# Design review: a nanobody against a ChrR-like cupin

The target is a ChrR-like cupin domain-containing protein from unclassified Candidatus Rokubacteria.

Target sequence: MTDTPPSLFVDVAGRPWQERRPGIHWKVLWEEGDRRAVLMRYAPGAAIPRHRHLGDEQIFVLEGSVTDDTGTCTRGNYARRPPGCVHAVVSPGGALVLAIMTGGTEPVETVARDARHR

Starting nanobody (VHH) sequence: QVQLQESGGGLVQAGGSLRLSCAASGRTSGILIMGWFRQAPGKEREFVAAIDVKDGSTYDADSVKGRFAISRDNAKNTVYLQMNSLKPEDTAVYYCAALDLRVDFDENEPYNYWGQGTQVTVSS

Co-folded model of the target and the binder:
């Protein structure tokens, strides 16, 4: 009997895709408490509206690219969304992304939009 | 606010061509992506094509690759969708759309700004 937990091995191909929003699907690879790893698929043209990350998110792009207002992460590259990060994301050509995240996200309440854009 | 106005839809025989236009007006300087979606009756709206307005990169859905081409005229804030080799399955309402990542949008919508749509009907 060991004090260390064993490795987790996941058959990713055997997991079903589940829709998260228009054009975005994911597979949950593992989940423990408020932490999870997911494989995300963006259809071409898919986007995620502005949201705040409550915890850390790390991504690695396996195919295609994802873009927010500060930059683009392409295949073979990594991006980190620290707690408090606010952004929207688009994948014009589609993407396959591994994401590891803690906590969740919340929609951004935009008092400035309502007061200043009206 | 951004307003999008489509034009160029209509009736065409299979194998024919049409060119759709979408003119953007208003506060357009923050637009990152412009593109086209389509919706046939009883079907979900689907992505057709998009163009990155900063670098001109284009993206096409597999169902239209090689037949449709998106392009942009920066001087007129206008994007075009050239549709060639049209098939009856291309019959749909075509919507121009634009994305500004710094402006809030409905979480149920992939882009912030949408045109009213233009009908394309391809007869057999």
């Amino acid at each position: 009997m060991t004090d260390t937990p064993p490795s987790l091995f996941v058959d990713v191909a055997g997991r079903p895709w589940q829709e998260r929003r228009p054009g975005i699907h994911w597979k949950v690879l593992w989940e423990e408490g408020d932490r999870r790893a997911v494989l995300m698929r963006y259809a071409p043209g898919a986007a995620i509206p502005r949201h705040r990350h409550l915890g850390d998110e790390q991504i690695f792009v396996l195919e295609g690219s994802v873009t927010d207002d500060t930059g683009t992460c392409t295949r073979g590259n990594y991006a980190r969304r620290p707690p408090g990060c606010v952004h929207a994301v688009v994948s014009p050509g589609g993407a396959l992304v591994l994401a590891i995240m803690t906590g969740g996200t919340e929609p951004v309440e935009t008092v400035a939009r309502d007061a200043r854009h009206r | 606010q951004v307003q999008l106005q489509e034009s160029g839809g209509g009736l065409v025989q299979a194998g024919g061509s049409l060119r759709l236009s979408c003119a953007a007006s208003g506060r357009t300087s923050g637009i990152l992506i412009m593109g086209w979606f389509r919706q046939a009756p009883g079907k979900e709206r689907e992505f057709v094509a998009a163009i990155d307005v900063k670098d001109g990169s284009t993206y096409d859905a597999d169902s239209v690759k090689g037949r449709f081409a998106i392009s942009r005229d920066n001087a007129k804030n206008t994007v075009y969708l050239q549709m060639n080799s049209l098939k009856p399955e291309d019959t749909a309402v075509y919507y121009c759309a634009a994305l500004d990542l710094r402006v809030d949008f409905d979480e149920n919508e992939p882009y912030n700004y949408w045109g009213q749509g233009t009908q394309v009907t391809v007869s057999s």

Numbering is sequential along each chain and follows no antibody scheme. Every structure and outcome here is a computed view of the interface, not a laboratory measurement.

The site spans strands and loops. On the binder, I33 (CDR1) and Y59 (CDR2) rest on target P92, while framework F47 meets target P44. In CDR3, L99 and L101 cover the area around target V90, F105 lies on target A47 and P49, and Y111 meets target G45. Binder D104 and E107 make polar contacts with target R113 and R21, respectively.

Each design modifies the running best, initially the starting nanobody. Substitutions carry forward only where stated.

## 1. D104G + E107P

D104G + E107P — predicted call: worse. These CDR3 substitutions remove a salt bridge to target R113 and put proline where the backbone hydrogen-bonds to target R21. Both could alter the loop's shape, but no reliable pose emerges to show which matters.

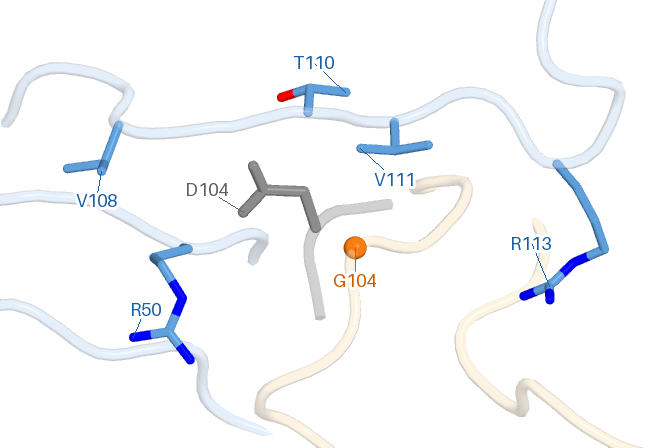
D104G near target T110, V111 and R113, with the old side chain gray, the new residue orange and target residues blue. Each close-up shows one of several predicted models, with close polar atoms joined by dashes; the text follows the consensus of the predictions, so the two can differ.

## 2. D104Y + Y111D

In the D104Y + Y111D variant, the predicted interaction with the target is weakened. The binder gives up the acid paired with target R113 and the ring lying on target G45. The complex cannot be modelled with confidence, and either substitution may be responsible.

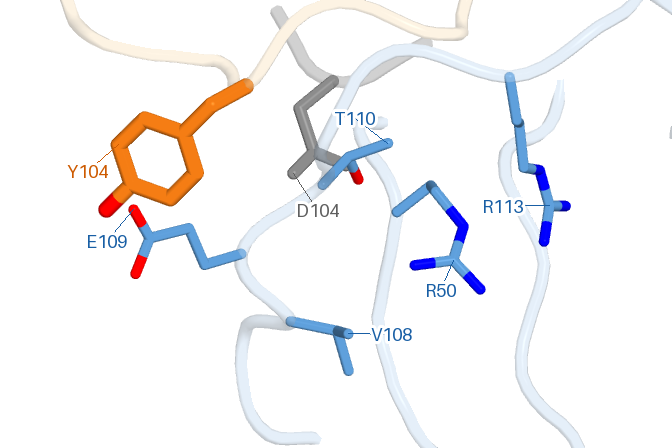
D104Y near target R50, T110 and R113.

## 3. L101F

Against the target, the L101F variant is predicted to perform worse than the running best. The leucine fits against target D68, A88, V89 and V90. Phenylalanine is also hydrophobic but may be too large or rigid here, although there is no dependable pose to confirm this.

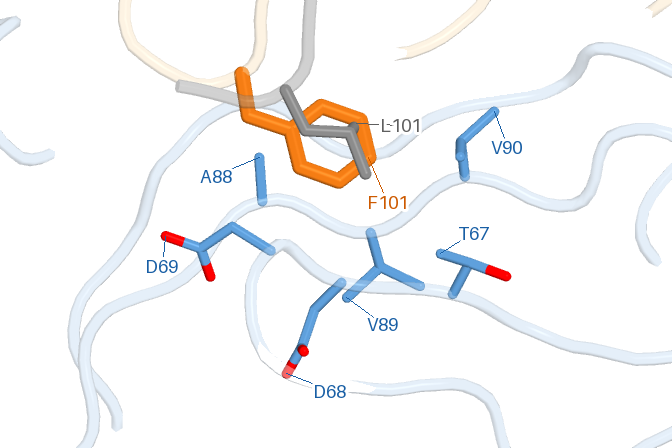
L101F beside target D68, A88, V89 and V90.

## 4. D52N + V103L

Relative to the running best, D52N + V103L is predicted to bind far better. Neither original residue has a steady target contact. Now binder N52 (CDR2) grazes target T67 and T72, and the longer L103 (CDR3) reaches target V111. Binder E107 gains a salt bridge to target R21 and joins binder N108 against target P22, while binder Y111 eases off target G45.

Removing a charge and extending a hydrophobic side chain could each help, but this design does not separate them. Both carry forward in the new running best.

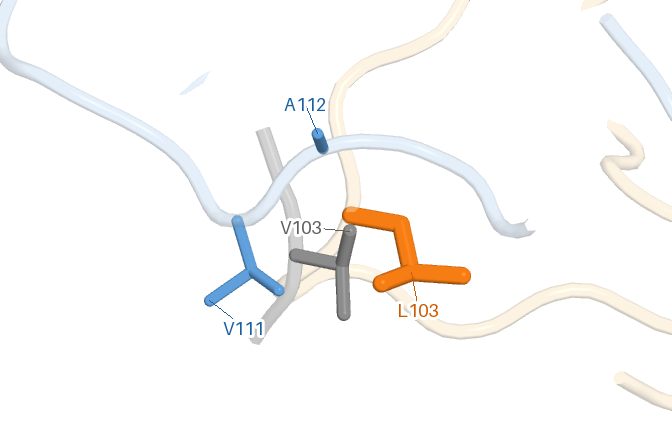
V103L beside target V111 and A112.

## 5. Y59L

With Y59L present, the binder's hold on the target is expected to loosen greatly. The tyrosine lies over target P92 and G93, and the leucine variant cannot be placed reliably. Aromatic rings stack well on proline and exposed backbone, which a branched side chain probably cannot reproduce.

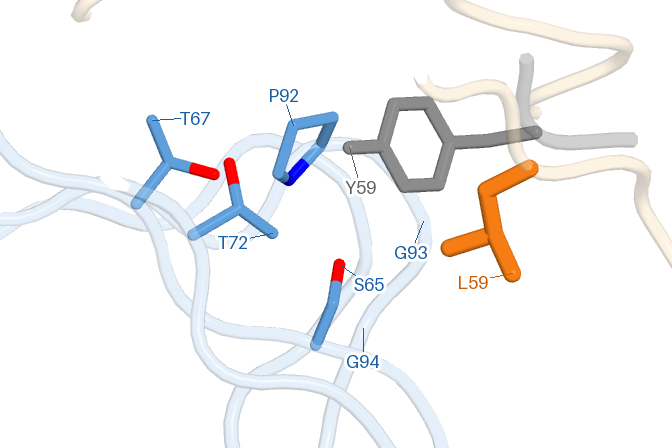
Y59L near target S65, P92 and G93.

## 6. D104P + E109N

D104P + E109N — predicted call: worse. In the running best, the backbone of binder D104 hydrogen-bonds to target R113 and to the backbone of target V111. Proline instead leans on target T110. Binder position 109 loses a faint contact with target R113, and binder Q1 leaves target D114. Proline's constrained backbone and missing amide hydrogen may explain the decline, though E109N could contribute.

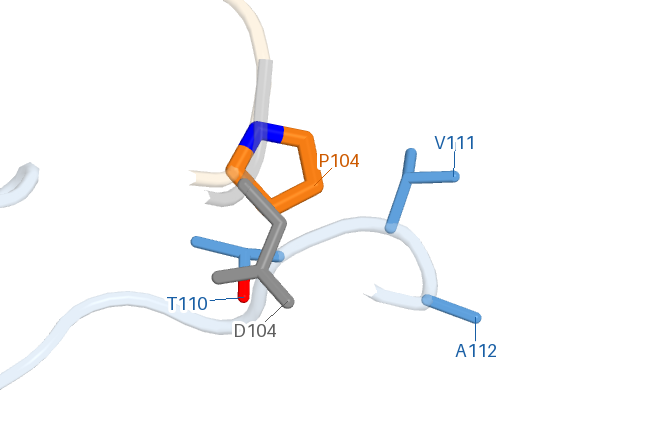
D104P beside target T110, V111 and A112.

## 7. N112Q

In the N112Q variant, the modelled interaction is strengthened. Asparagine at this CDR3 position only brushes target R113, whereas glutamine settles against it. The extra methylene plausibly supplies reach while keeping a neutral, polar end. N112Q carries forward, joining D52N + V103L in the running best.

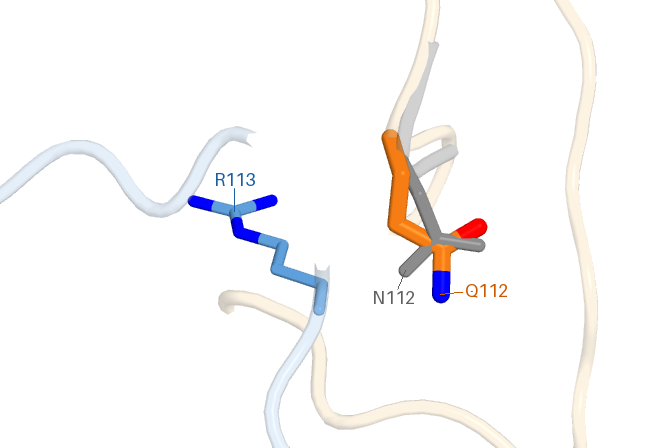
N112Q beside target R113.

## 8. L101V

Against the target, the L101V variant is computed to perform worse than the running best. Valine keeps target V90 and picks up D69, but loses target D68, A88 and V89. Despite new contacts nearby, binder L103 and D104 lose their grip on target V111, and binder Q112 leaves target R113. Together with L101F, this suggests a site sized for leucine.

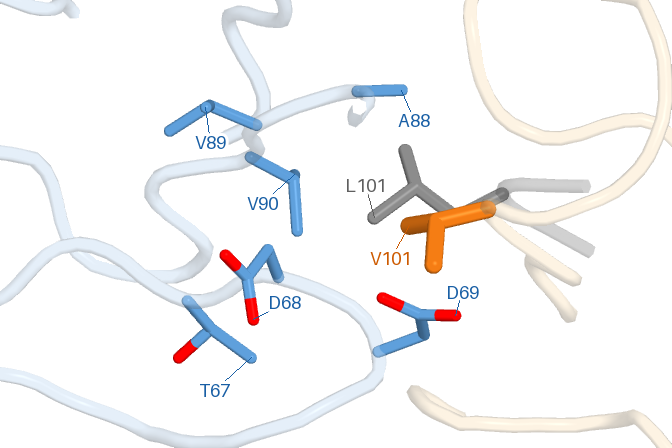
L101V near target D68, D69, A88 and V90.

## 9. Y111V

Relative to the running best, Y111V is predicted to bind far worse. The tyrosine only skims target G45 and valine makes no lasting contact, so direct contacts explain little. Elsewhere, binder L103, D104 and Q112 lose their interactions with target V111 and R113. The ring may support the conformation of CDR3.

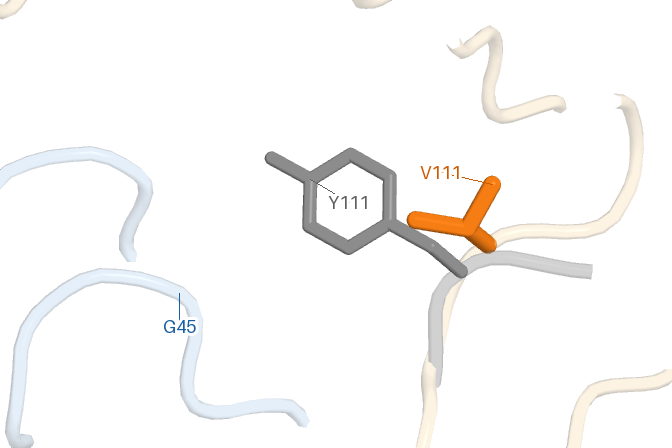
Y111V near target G45.

## 10. N52D + Q112N

With N52D + Q112N present, the binder's predicted hold loosens sharply. Both restore starting residues. Binder position 112 slips back to a marginal contact with target R113, position 52 still grazes target T67 and T72, and binder Y59 gains a hydrogen bond to target S65. The decline exceeds the earlier gain from N112Q, hinting that a neutral residue at binder position 52 matters too, though the contacts do not show why.

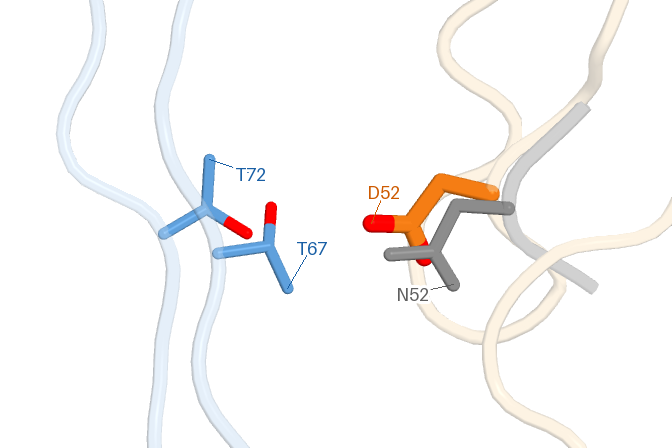
N52D near target T67 and T72.

## 11. L103V + E107P

L103V + E107P — predicted call: about the same. Valine retains only light contact with target V111 and R113. Proline gives up the salt bridge to target R21 but stays against target P22 and P49, and binder D104 gains a hydrogen bond to target T110. The salt bridge and the leucine's packing thus appear dispensable here, unless effects offset each other. Neither substitution is kept.

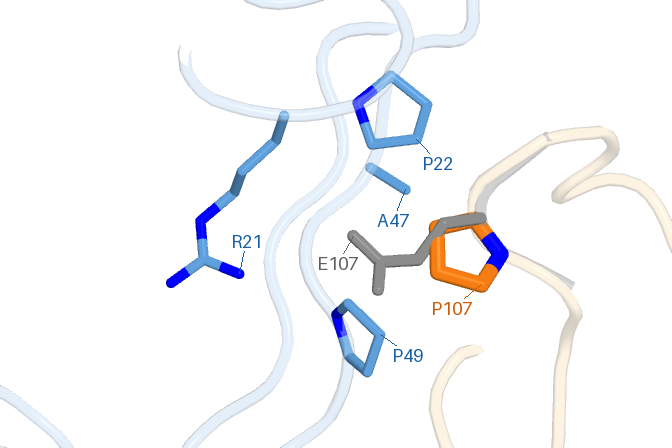
E107P beside target R21, P22 and P49.

## 12. D104G + F105Y

In the D104G + F105Y variant, the computed interaction is greatly weakened. Glycine loses the backbone hydrogen bond to target V111. Phenylalanine spans target A47, I48 and P49, but tyrosine keeps only the proline. Binder E107 and N108 also lose packing on target P49 and P22, respectively. A floppier loop, a hydroxyl on a nonpolar patch, or both could account for this.

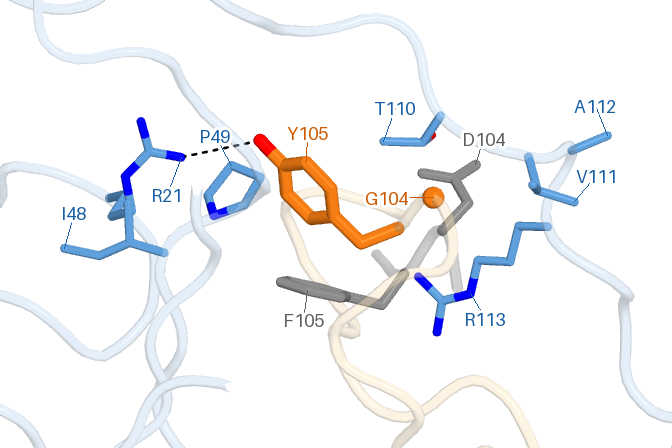
D104G + F105Y near target I48, P49, V111 and R113.

## 13. L101S + E107D

Against the target, the L101S + E107D variant is predicted to perform far worse than the running best. Small, polar serine trades leucine's snug fit for glancing contacts with target R50, D69 and A88. The shorter aspartate keeps target P22 but loses target P49 and the R21 salt bridge. Binder F47 also leaves target P44. Since design 11 tolerates losing that bridge, L101S is the likelier cause, though it is not tested alone.

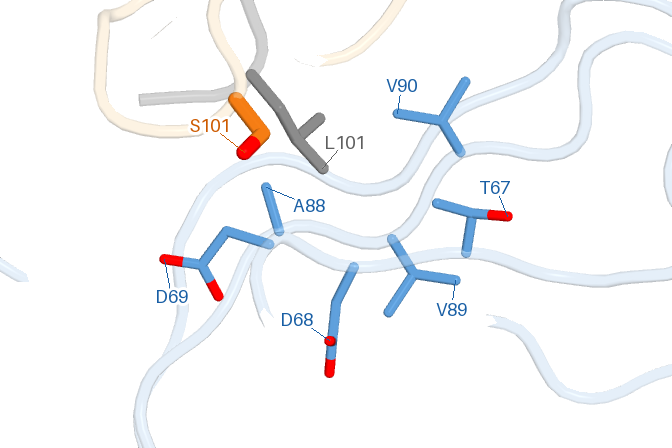
L101S near target D68, D69, A88 and V90.

## 14. I33V

Relative to the running best, I33V is expected to bind about the same. Both β-branched residues sit against target P92, so isoleucine's extra carbon seems to add little. The running best keeps I33.

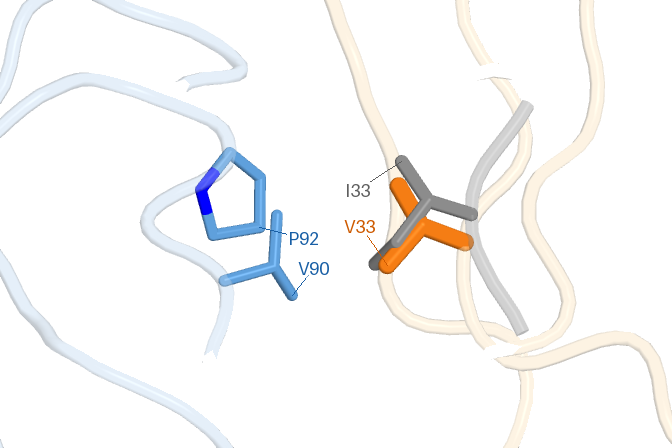
I33V beside target V90 and P92.

## 15. R27K + F105T

With R27K + F105T present, the binder's hold is predicted to loosen greatly. Binder position 27 (CDR1) makes no steady target contact with either residue. Threonine only brushes target A47, P49 and R113, and binder N108 leaves target P22. Losing the ring that covers target A47, I48 and P49 is the more plausible cause, although R27K cannot be excluded.

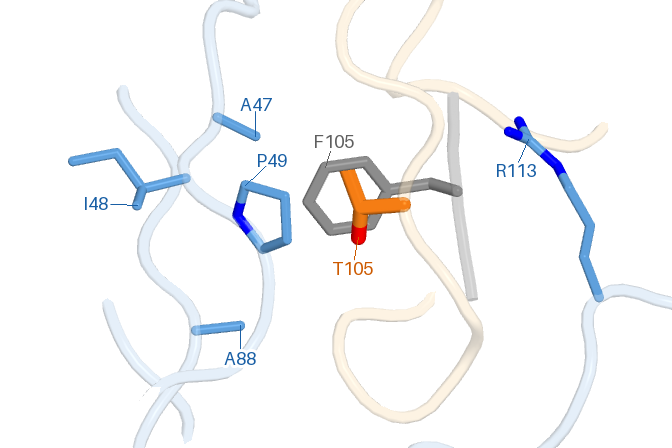
F105T near target A47, I48 and P49.

## 16. L99V + P110Q

L99V + P110Q — predicted call: far worse. Binder position 99 keeps target V90, while position 110 moves from target A47 to G45. Binder F47 and Y111 gain contacts with target P92, but binder Y59, F105 and E107 lose theirs with target G93, I48 and R21, respectively. This broad shift suggests that the proline braces CDR3, though the shorter valine may play a part.

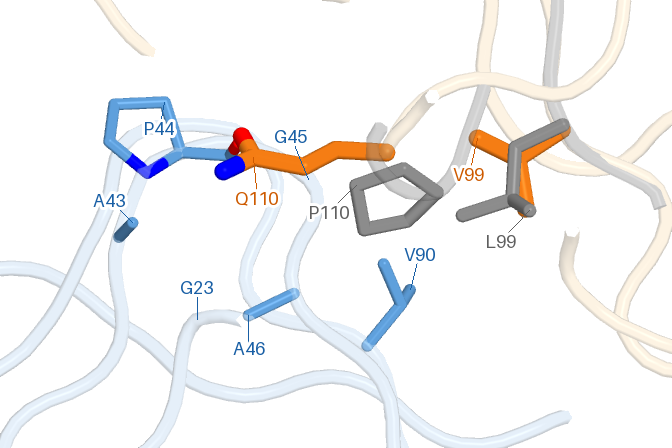
L99V + P110Q near target P44, G45 and V90, with the old binder laid onto the new pose.

## 17. L103P + F105Y

In the L103P + F105Y variant, the predicted interaction is greatly weakened. The leucine lies against target V111 and R113, and the phenylalanine against target A47, I48 and P49. Replacing them yields no trustworthy pose. Proline may distort the neighbouring backbone pairing, and tyrosine may suit the patch poorly, but neither is tested alone.

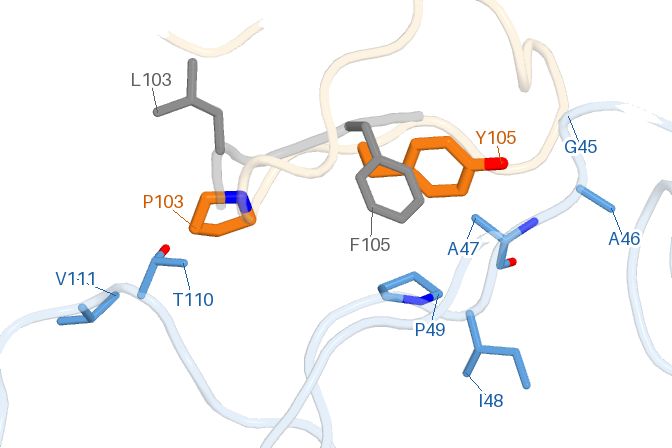
L103P + F105Y near target A47, I48, P49 and V111.

## What the predictions favor

The overall best is design 7, carrying D52N + V103L + N112Q. Its interface is modelled with confidence, and it is predicted to bind far better than the starting nanobody.

Final sequence: QVQLQESGGGLVQAGGSLRLSCAASGRTSGILIMGWFRQAPGKEREFVAAINVKDGSTYDADSVKGRFAISRDNAKNTVYLQMNSLKPEDTAVYYCAALDLRLDFDENEPYQYWGQGTQVTVSS

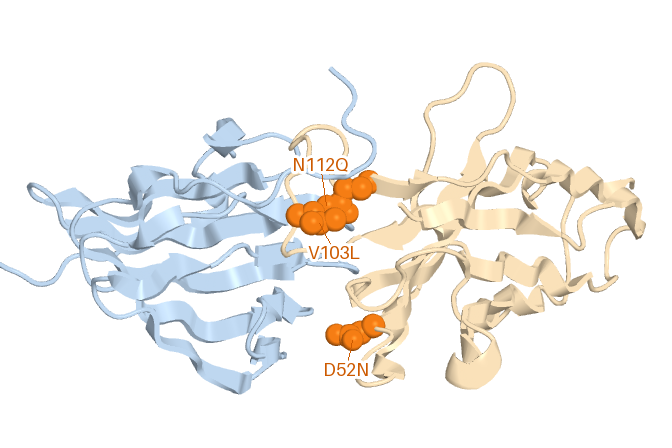
The final complex, with the target pale blue, the binder pale orange and the side chains of D52N + V103L + N112Q as orange spheres.

The predictions favor closely fitted, mostly nonpolar packing. Single substitutions support binder leucine at 101 against target A88 to V90, tyrosine at 59 over target P92 and G93, and glutamine at 112 reaching target R113. They also support binder Y111 despite its scant contact, while position 33 accepts isoleucine or valine.

Paired substitutions point, less firmly, to binder phenylalanine at 105 across target A47 to P49, neutral asparagine at 52, proline at 110, and aspartate at 104 with its backbone paired to target V111. Binder L103 with E107 fares about the same as V103 with P107.

On the binder, the predictions argue against resizing L101, replacing the rings at 59, 105 or 111 with smaller side chains, adding a hydroxyl to F105, and placing glycine or proline at 104.